# Substitutions in a minibinder against a heme NO-binding domain

The target was a heme NO-binding domain-containing protein from Bacteroidota.

Target sequence: MKDETRVHGSIFFLLKKFIDHSFPAGTWETFLQEAGAEPDFEMTQNYPLAEISAILKVASRHTGKPANELKEAFGEYLVPDLFQLYGSYLRPEWKTYDVLMYTEKIMHGAVRKLNSTANPPILNVTAVSDELMFVDYFSKRRMGSLAVGIIKGIARYYNEYDKISVIPTTDPDAERVQIRLEFK

Starting minibinder sequence: GDDDEEEEERNAIIFFFVYLYAFLMGMPLEEIYALARAVAEEEADSPEEAERIARRLERLTREAQRKLGQ

Backbone model:
Amino acid sequence: MKDETRVHGSIFFLLKKFIDHSFPAGTWETFLQEAGAEPDFEMTQNYPLAEISAILKVASRHTGKPANELKEAFGEYLVPDLFQLYGSYLRPEWKTYDVLMYTEKIMHGAVRKLNSTANPPILNVTAVSDELMFVDYFSKRRMGSLAVGIIKGIARYYNEYDKISVIPTTDPDAERVQIRLEFK
Amino acid sequence: GDDDEEEEERNAIIFFFVYLYAFLMGMPLEEIYALARAVAEEEADSPEEAERIARRLERLTREAQRKLGQ
Repeated sequence: MKDETRVHGSIFFLLKKFIDHSFPAGTWETFLQEAGAEPDFEMTQNYPLAEISAILKVASRHTGKPANELKEAFGEYLVPDLFQLYGSYLRPEWKTYDVLMYTEKIMHGAVRKLNSTANPPILNVTAVSDELMFVDYFSKRRMGSLAVGIIKGIARYYNEYDKISVIPTTDPDAERVQIRLEFK
Repeated sequence: GDDDEEEEERNAIIFFFVYLYAFLMGMPLEEIYALARAVAEEEADSPEEAERIARRLERLTREAQRKLGQ
């Protein structure tokens, strides 16, 4: 069965930026060729998720690093760009905990409405205490390590990288992934 | 005035979290737009306001795409 799961083209553009930042000149083109991926992409189009996975598998082979480690690093890399675009409107007293809690608050109802018609992926955030939070990831895209990386990137943005443990407690390549956060 | 600035701040916050969610979940473009509209409908006090929010989010999306393409 062909993989019909697709992602927005901006992810490819950002992946290219990540590879260009992290590796010597010409590496992106090499990874595309070895992965059999399309050499050109458009920001406004959707592309098969399998192409992202193929590029990351090639990168894993060249670096000797597990693909999940590369996905986390990519996720961390994405966060400054997001904050550069729209972060200035966030409340200045917010930190990582607040951003994650507000994600649940604002997105919960909208995602549930779409689930009846579009079956979007689901992210649940549960604050057990000021020191303990669970982020539960449910997606056919199986991008749990990217989510872990993004959470770590948010922590880095707020100078909390060393103060927050972010650990997937289940298989990060599964459709359902539990991520445990401990705030010190 | 004040209402316009508060509305613009609210819209930018909504946009930040829609995109944060979309990045976390690897969502395609049409799902991002559907999600943005669903959030606008939940945040608005009237259908007219929801449509105004949704149009603003679409404009912000186009602006973000231009900036990311630089």

All structures and changes in binding described here were predicted by computer rather than measured in the laboratory.

## Step 1: Y19V

Y19V, in the binder's first helix, left predicted affinity about level with the starting design, which remained the reference, the leading design on which each step was built. Tyr19 had only grazed target Leu82, whereas valine rested against it. Binder Leu68 also reached target Leu14, but these hydrophobic contacts brought no clear benefit.

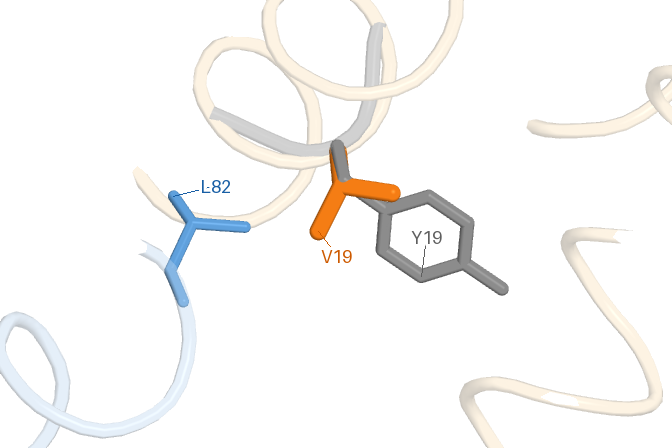
Y19V beside target Leu82, with the old side chain in gray, the new one in orange and target residues in blue. These views use one predicted model apiece and draw its polar contacts as dashes; some don't hold up in repeat predictions, and the text doesn't count them.

## Step 2: M25K

With M25K, the design ranked worse. Met25, at the end of the first helix, had lain against target Pro121, Ile122, Leu123 and Tyr137. Lysine exchanged these contacts for a hydrogen bond to the backbone of target Phe138, and binder Tyr21 lost its hydrogen bonds to the target backbone. A charged tip was probably a poor replacement for methionine on this largely nonpolar surface.

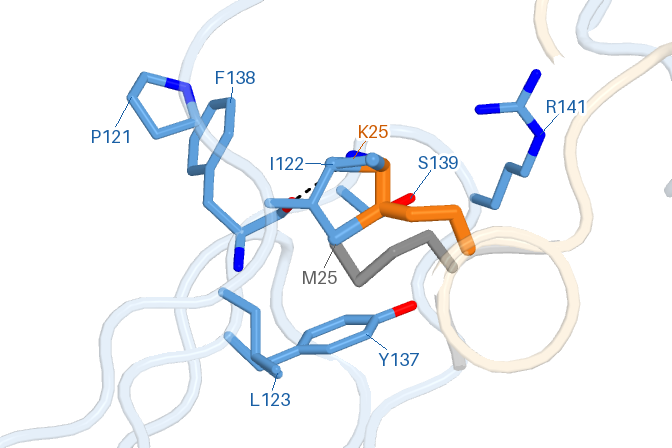
M25K with target Pro121, Ile122, Leu123, Tyr137 and Phe138.

## Step 3: G26Y

G26Y made little difference to the prediction and was not kept. Gly26, in the loop after the first helix, formed a backbone hydrogen bond to target Arg141. Tyrosine preserved it and added contacts with target Val7, Ile11, Leu49, Ile52, Met143 and Leu146. There was evidently room for a ring, although the contacts did not explain why filling it gained nothing.

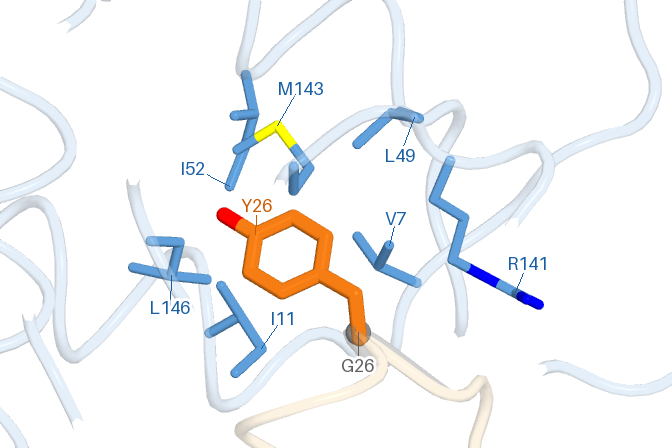
G26Y among target Val7, Ile11, Leu49, Ile52, Arg141, Met143 and Leu146.

## Step 4: G26K

G26K came out far behind in the prediction, and the binder could no longer be placed reliably on the target. Since tyrosine had fitted here, size was an unlikely cause. More plausibly, lysine brought a positive charge into hydrophobic surroundings, close to the like charge of target Arg141.

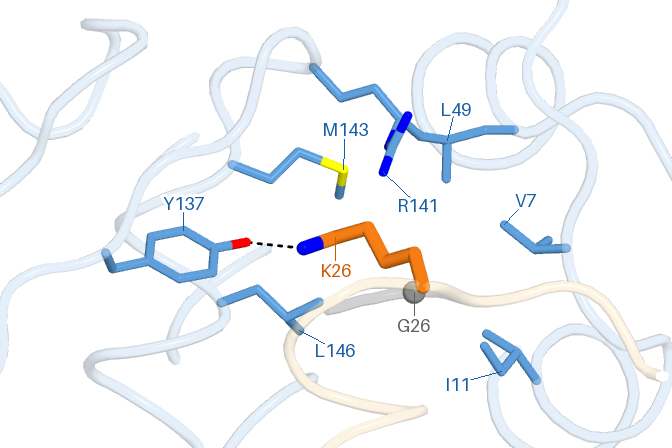
G26K near target Val7, Ile11, Arg141, Met143 and Leu146.

## Step 5: F17K and V39M

Predicted affinity was far lower with F17K and V39M together, and the arrangement of the complex became uncertain. Phe17, in the first helix, had occupied a pocket lined by target Leu90, Trp94, Val99, Tyr102, Thr103 and Ile106. Val39, in the second, had touched target Ile106, Met107 and Ala110. A buried lysine or a crowded methionine could have been responsible, but the pairing left this unresolved.

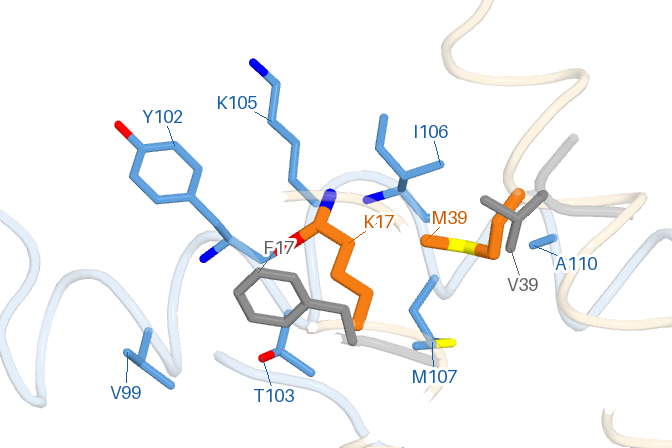
F17K and V39M with target Val99, Tyr102, Thr103, Ile106, Met107 and Ala110.

## Step 6: I13T and F17Q

The combination of I13T and F17Q ranked about the same as the reference and was set aside. Ile13 had leaned on target Tyr89; threonine hydrogen-bonded to that residue's backbone and touched target Trp94 and Tyr102. Gln17 covered less of the pocket than phenylalanine but hydrogen-bonded to the side chain and backbone of target Thr103. The new bonds may have offset the lost hydrophobic contact, so an aromatic ring at position 17 was dispensable, at least alongside Thr13.

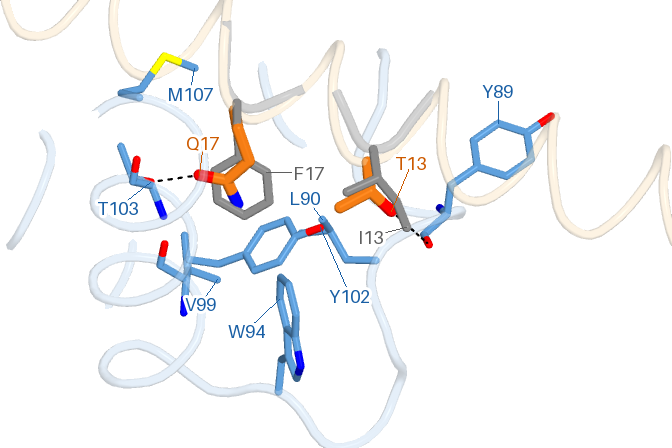
I13T and F17Q with target Tyr89, Trp94, Tyr102 and Thr103.

## Step 7: L29F

The prediction hardly moved with L29F, so leucine stayed. Leu29, at the start of the second helix, touched target His8 and Thr44 and made a backbone hydrogen bond to target Asn46. Phenylalanine gave up the Thr44 contact and kept the rest, suggesting that the exact shape of this side chain mattered little.

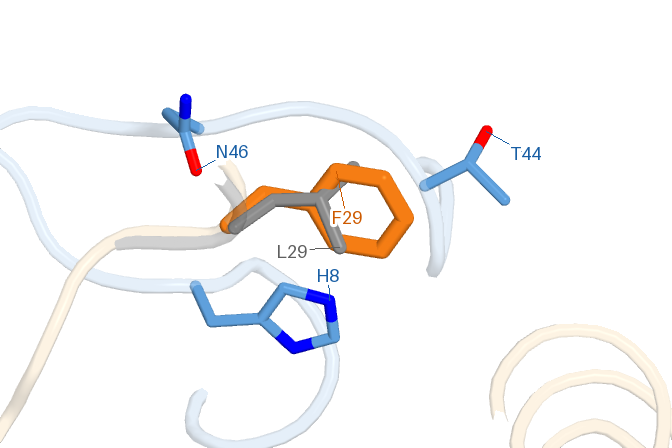
L29F beside target His8, Thr44 and Asn46.

## Step 8: Y21E and A38R

A design carrying Y21E and A38R ranked far worse and had no dependable modelled position on the target. Tyr21, in the first helix, had set its ring against target Met107, Val111 and Leu123 while hydrogen-bonding to the backbone of Pro121 and Leu123. Ala38, in the second, had sat close to target Ala110. Both substitutions put charges on nonpolar surfaces, and either could have caused the decline.

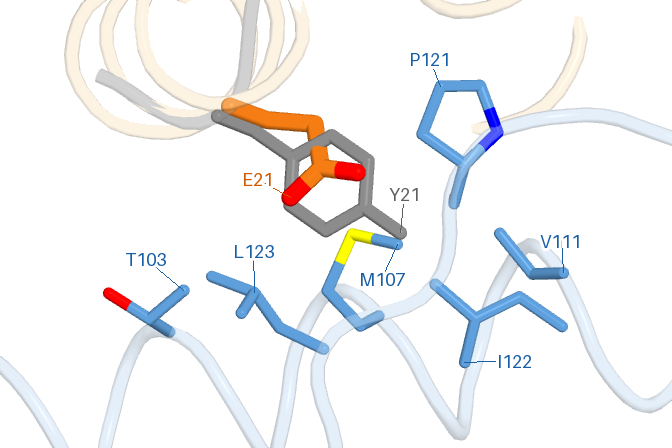
Y21E with target Met107, Val111, Pro121 and Leu123.

## Step 9: K67Q

K67Q left predicted affinity essentially unchanged and was not adopted. At this position in the third helix, lysine and glutamine both lay against target Leu85. The contact probably relied on the nonpolar stem that they share rather than on lysine's charge.

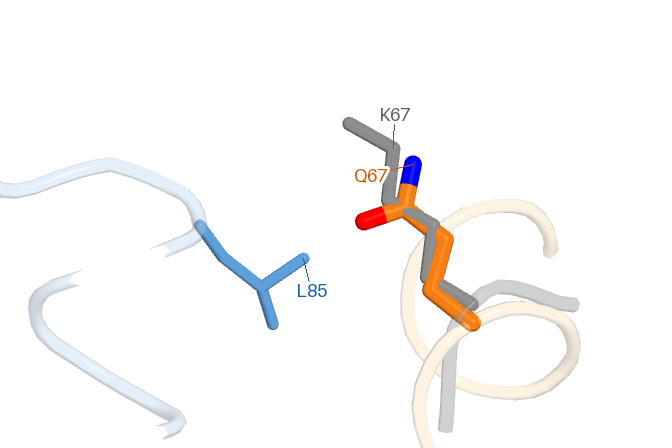
K67Q beside target Leu85.

## Step 10: L29P

L29P also finished level with the reference, which stayed in place. Proline still touched target His8 but lost the Thr44 contact and, lacking an amide hydrogen, the backbone bond to target Asn46. Binder Ile32 and Val39 lost contacts too. Proline is often accommodated at the start of a helix, which may explain the tolerance.

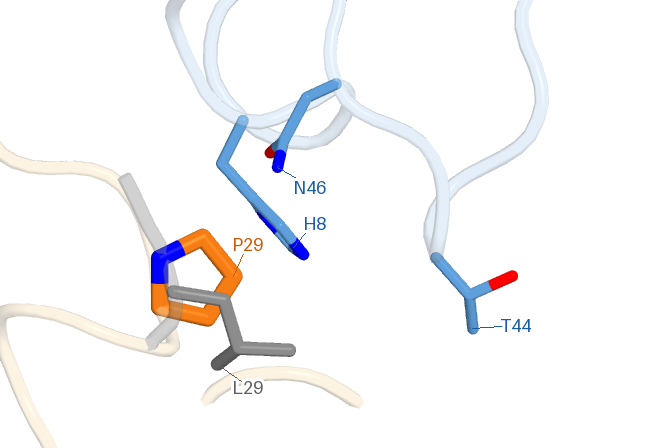
L29P beside target His8, Thr44 and Asn46.

## Step 11: R10E and Q65K

Together, R10E and Q65K came out behind in the prediction. Neither arginine nor glutamate at position 10, in the first helix, made lasting contact with the target. In the third helix, Gln65 had brushed target His8, Met43 and Thr44, while lysine settled against Met43. These contacts did not account for the decline, which could not be assigned to either substitution.

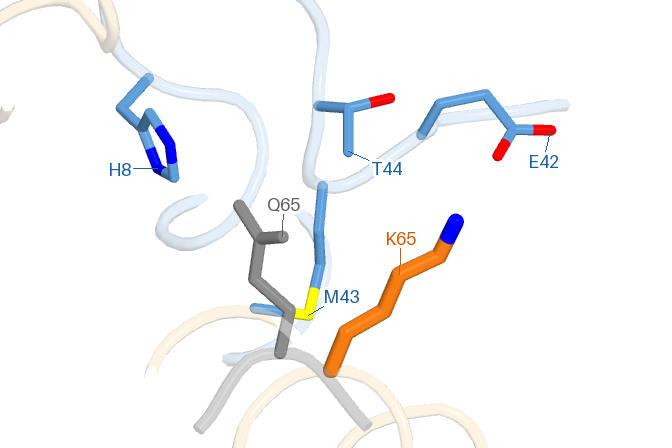
Q65K near target His8, Met43 and Thr44.

## Step 12: A12K

Predicted affinity was far higher with A12K, and this design became the reference. Ala12, in the first helix, had touched only target Tyr89. Lysine reached both Tyr86 and Tyr89 of the target and hydrogen-bonded to Tyr89. It probably suited this spot because its long stem could lie along aromatic rings while its amino group found a polar partner.

The surrounding interface shifted as well. Binder Tyr19 gained contact with target Leu85, and binder Phe23 with target His8 and Ser10, while binder Phe16 and Leu20 drew away from target Leu82. Some of the benefit may have come from this reseating.

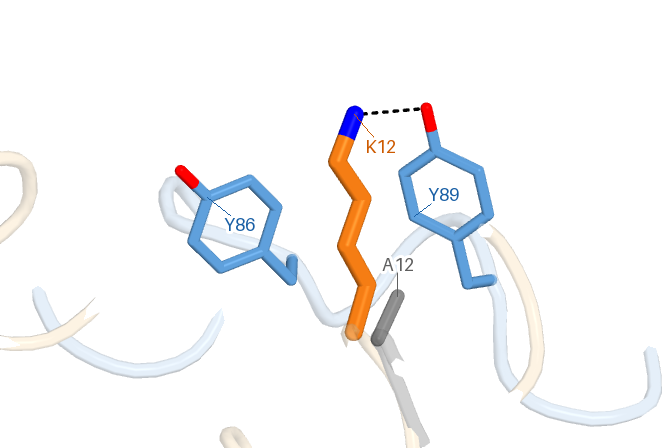
A12K with target Tyr86 and Tyr89.

## Step 13: E42T and E63N

E42T with E63N produced no appreciable change in rank, and neither was retained. Glu42, in the second helix, had touched target Gly109 and formed a salt bridge with target Lys113. Glu63, in the third, had hydrogen-bonded to target Tyr86. The shorter, neutral replacements only skimmed the target, so these polar interactions appeared to contribute little, perhaps because water competes for such partners.

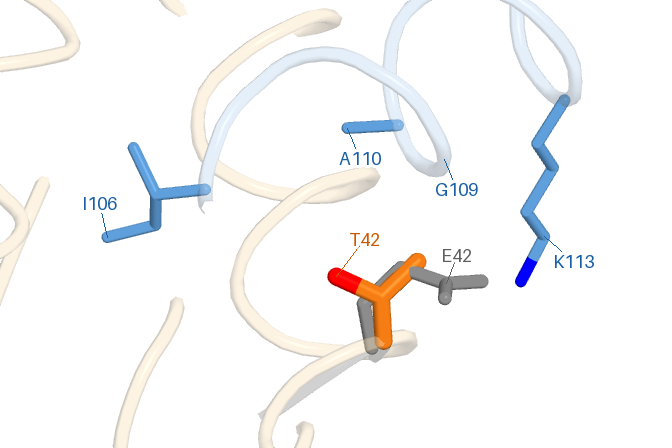
E42T near target Ile106, Gly109, Ala110 and Lys113.

## Step 14: V18A

V18A ranked far worse than the reference. Val18, in the first helix, had fitted against target Met107, which alanine scarcely reached. The second helix also shifted: binder Leu35 and Ala38 gained contacts, while Leu29 and Val39 lost some. Removing valine's methyl groups may have left a gap that altered how both helices sat, a reminder that a residue with few target contacts can still matter greatly.

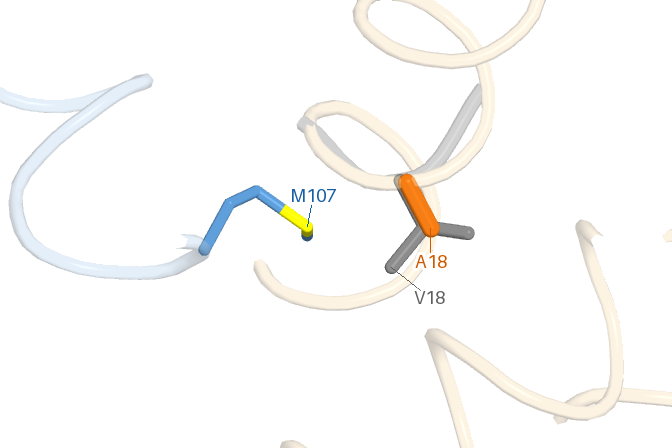
V18A beside target Met107.

## Step 15: I14L and P28T

The pair I14L and P28T came out ahead in the prediction, and both joined Lys12 in the new reference. Ile14, in the first helix, had no persistent target contact in the previous reference, whereas leucine reached target Ile106. In the loop, Pro28 had touched target Arg6, Val7 and Asn46; threonine kept Arg6 and Asn46. Binder Ala38 also gained target Leu114. Leucine's different branching or a more flexible loop could have helped, but neither substitution was tested alone.

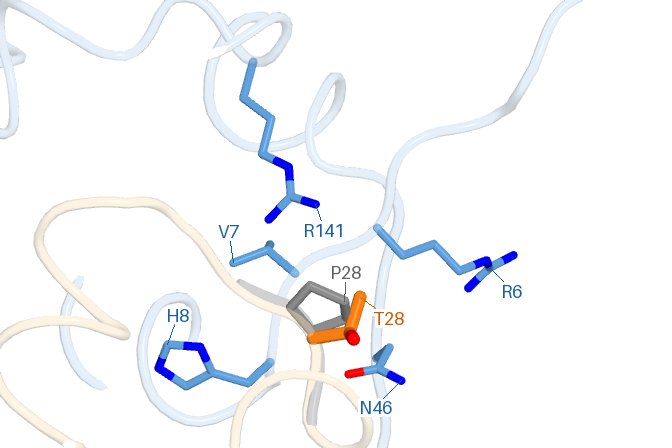
P28T with target Arg6, Val7 and Asn46.

## Step 16: M25F and G26V

With M25F and G26V, predicted affinity stayed about the same, and the reference was unchanged. Phe25 kept methionine's contacts and added target Ser139. Val26 touched target Val7, Ile11 and Met143 but lost the backbone bond to target Arg141. Elsewhere, gains and losses were mixed. The result was consistent with both positions accepting hydrophobic side chains without profiting from extra bulk.

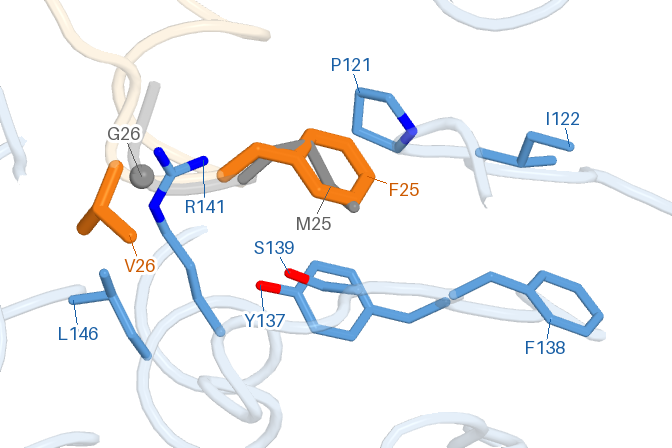
M25F and G26V near target Pro121, Ile122, Tyr137, Ser139 and Arg141.

## Step 17: Q65L

Q65L lowered predicted affinity and was discarded. In the current reference, Gln65 lay against target Met43 and hydrogen-bonded to its backbone. Leucine touched target His8 and Met43 but could not form that bond, and binder Met27 lost its backbone bond to target His8. Glutamine's neutral amide may have suited this site particularly well, since the design with lysine here had also fallen behind, although that one carried another substitution.

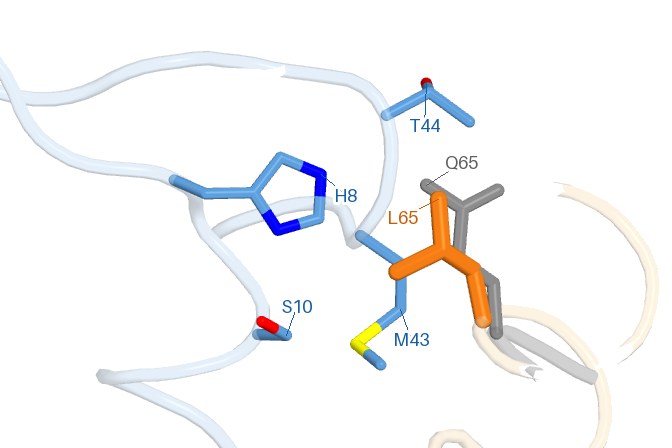
Q65L near target His8, Met43 and Thr44.

## The final design

The best design overall carried A12K, I14L and P28T. It ranked far better than the starting design, and its interface was predicted with confidence.

Final minibinder sequence: GDDDEEEEERNKILFFFVYLYAFLMGMTLEEIYALARAVAEEEADSPEEAERIARRLERLTREAQRKLGQ

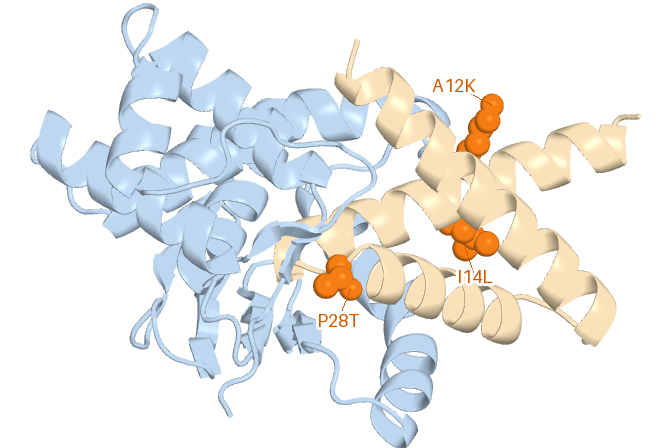
The final complex, with the target in pale blue, the binder in pale orange and the side chains that differ from the start as orange spheres.

## What the predictions favored

The binder's first helix carried much of the interface through Phe16, Phe17, Val18, Tyr21, Phe23, Leu24 and Met25, supported by Leu35, Ala38 and Val39 in the second. The predictions favored valine over alanine at position 18, against target Met107, and a hydrophobic residue at 25, beside target Pro121 to Leu123. Tyr21 supplied both a ring and hydrogen bonds, though it was never changed alone.

Polar side chains were favored where they had partners: lysine at binder position 12, alongside target Tyr86 and Tyr89, and glutamine at 65, by the backbone of target Met43. Leu14 and Thr28 were favored as a pair. Positions 19, 29, 42, 63 and 67 tolerated the replacements tried, and position 26 accepted tyrosine or, alongside Phe25, valine.

The predictions argued against lysine at binder positions 25 and 26 and, less certainly because those substitutions came in pairs, against charges at 17, 21 and 38. Extra contacts alone were not enough, and side chains fared best when their size and polarity matched the target surface facing them.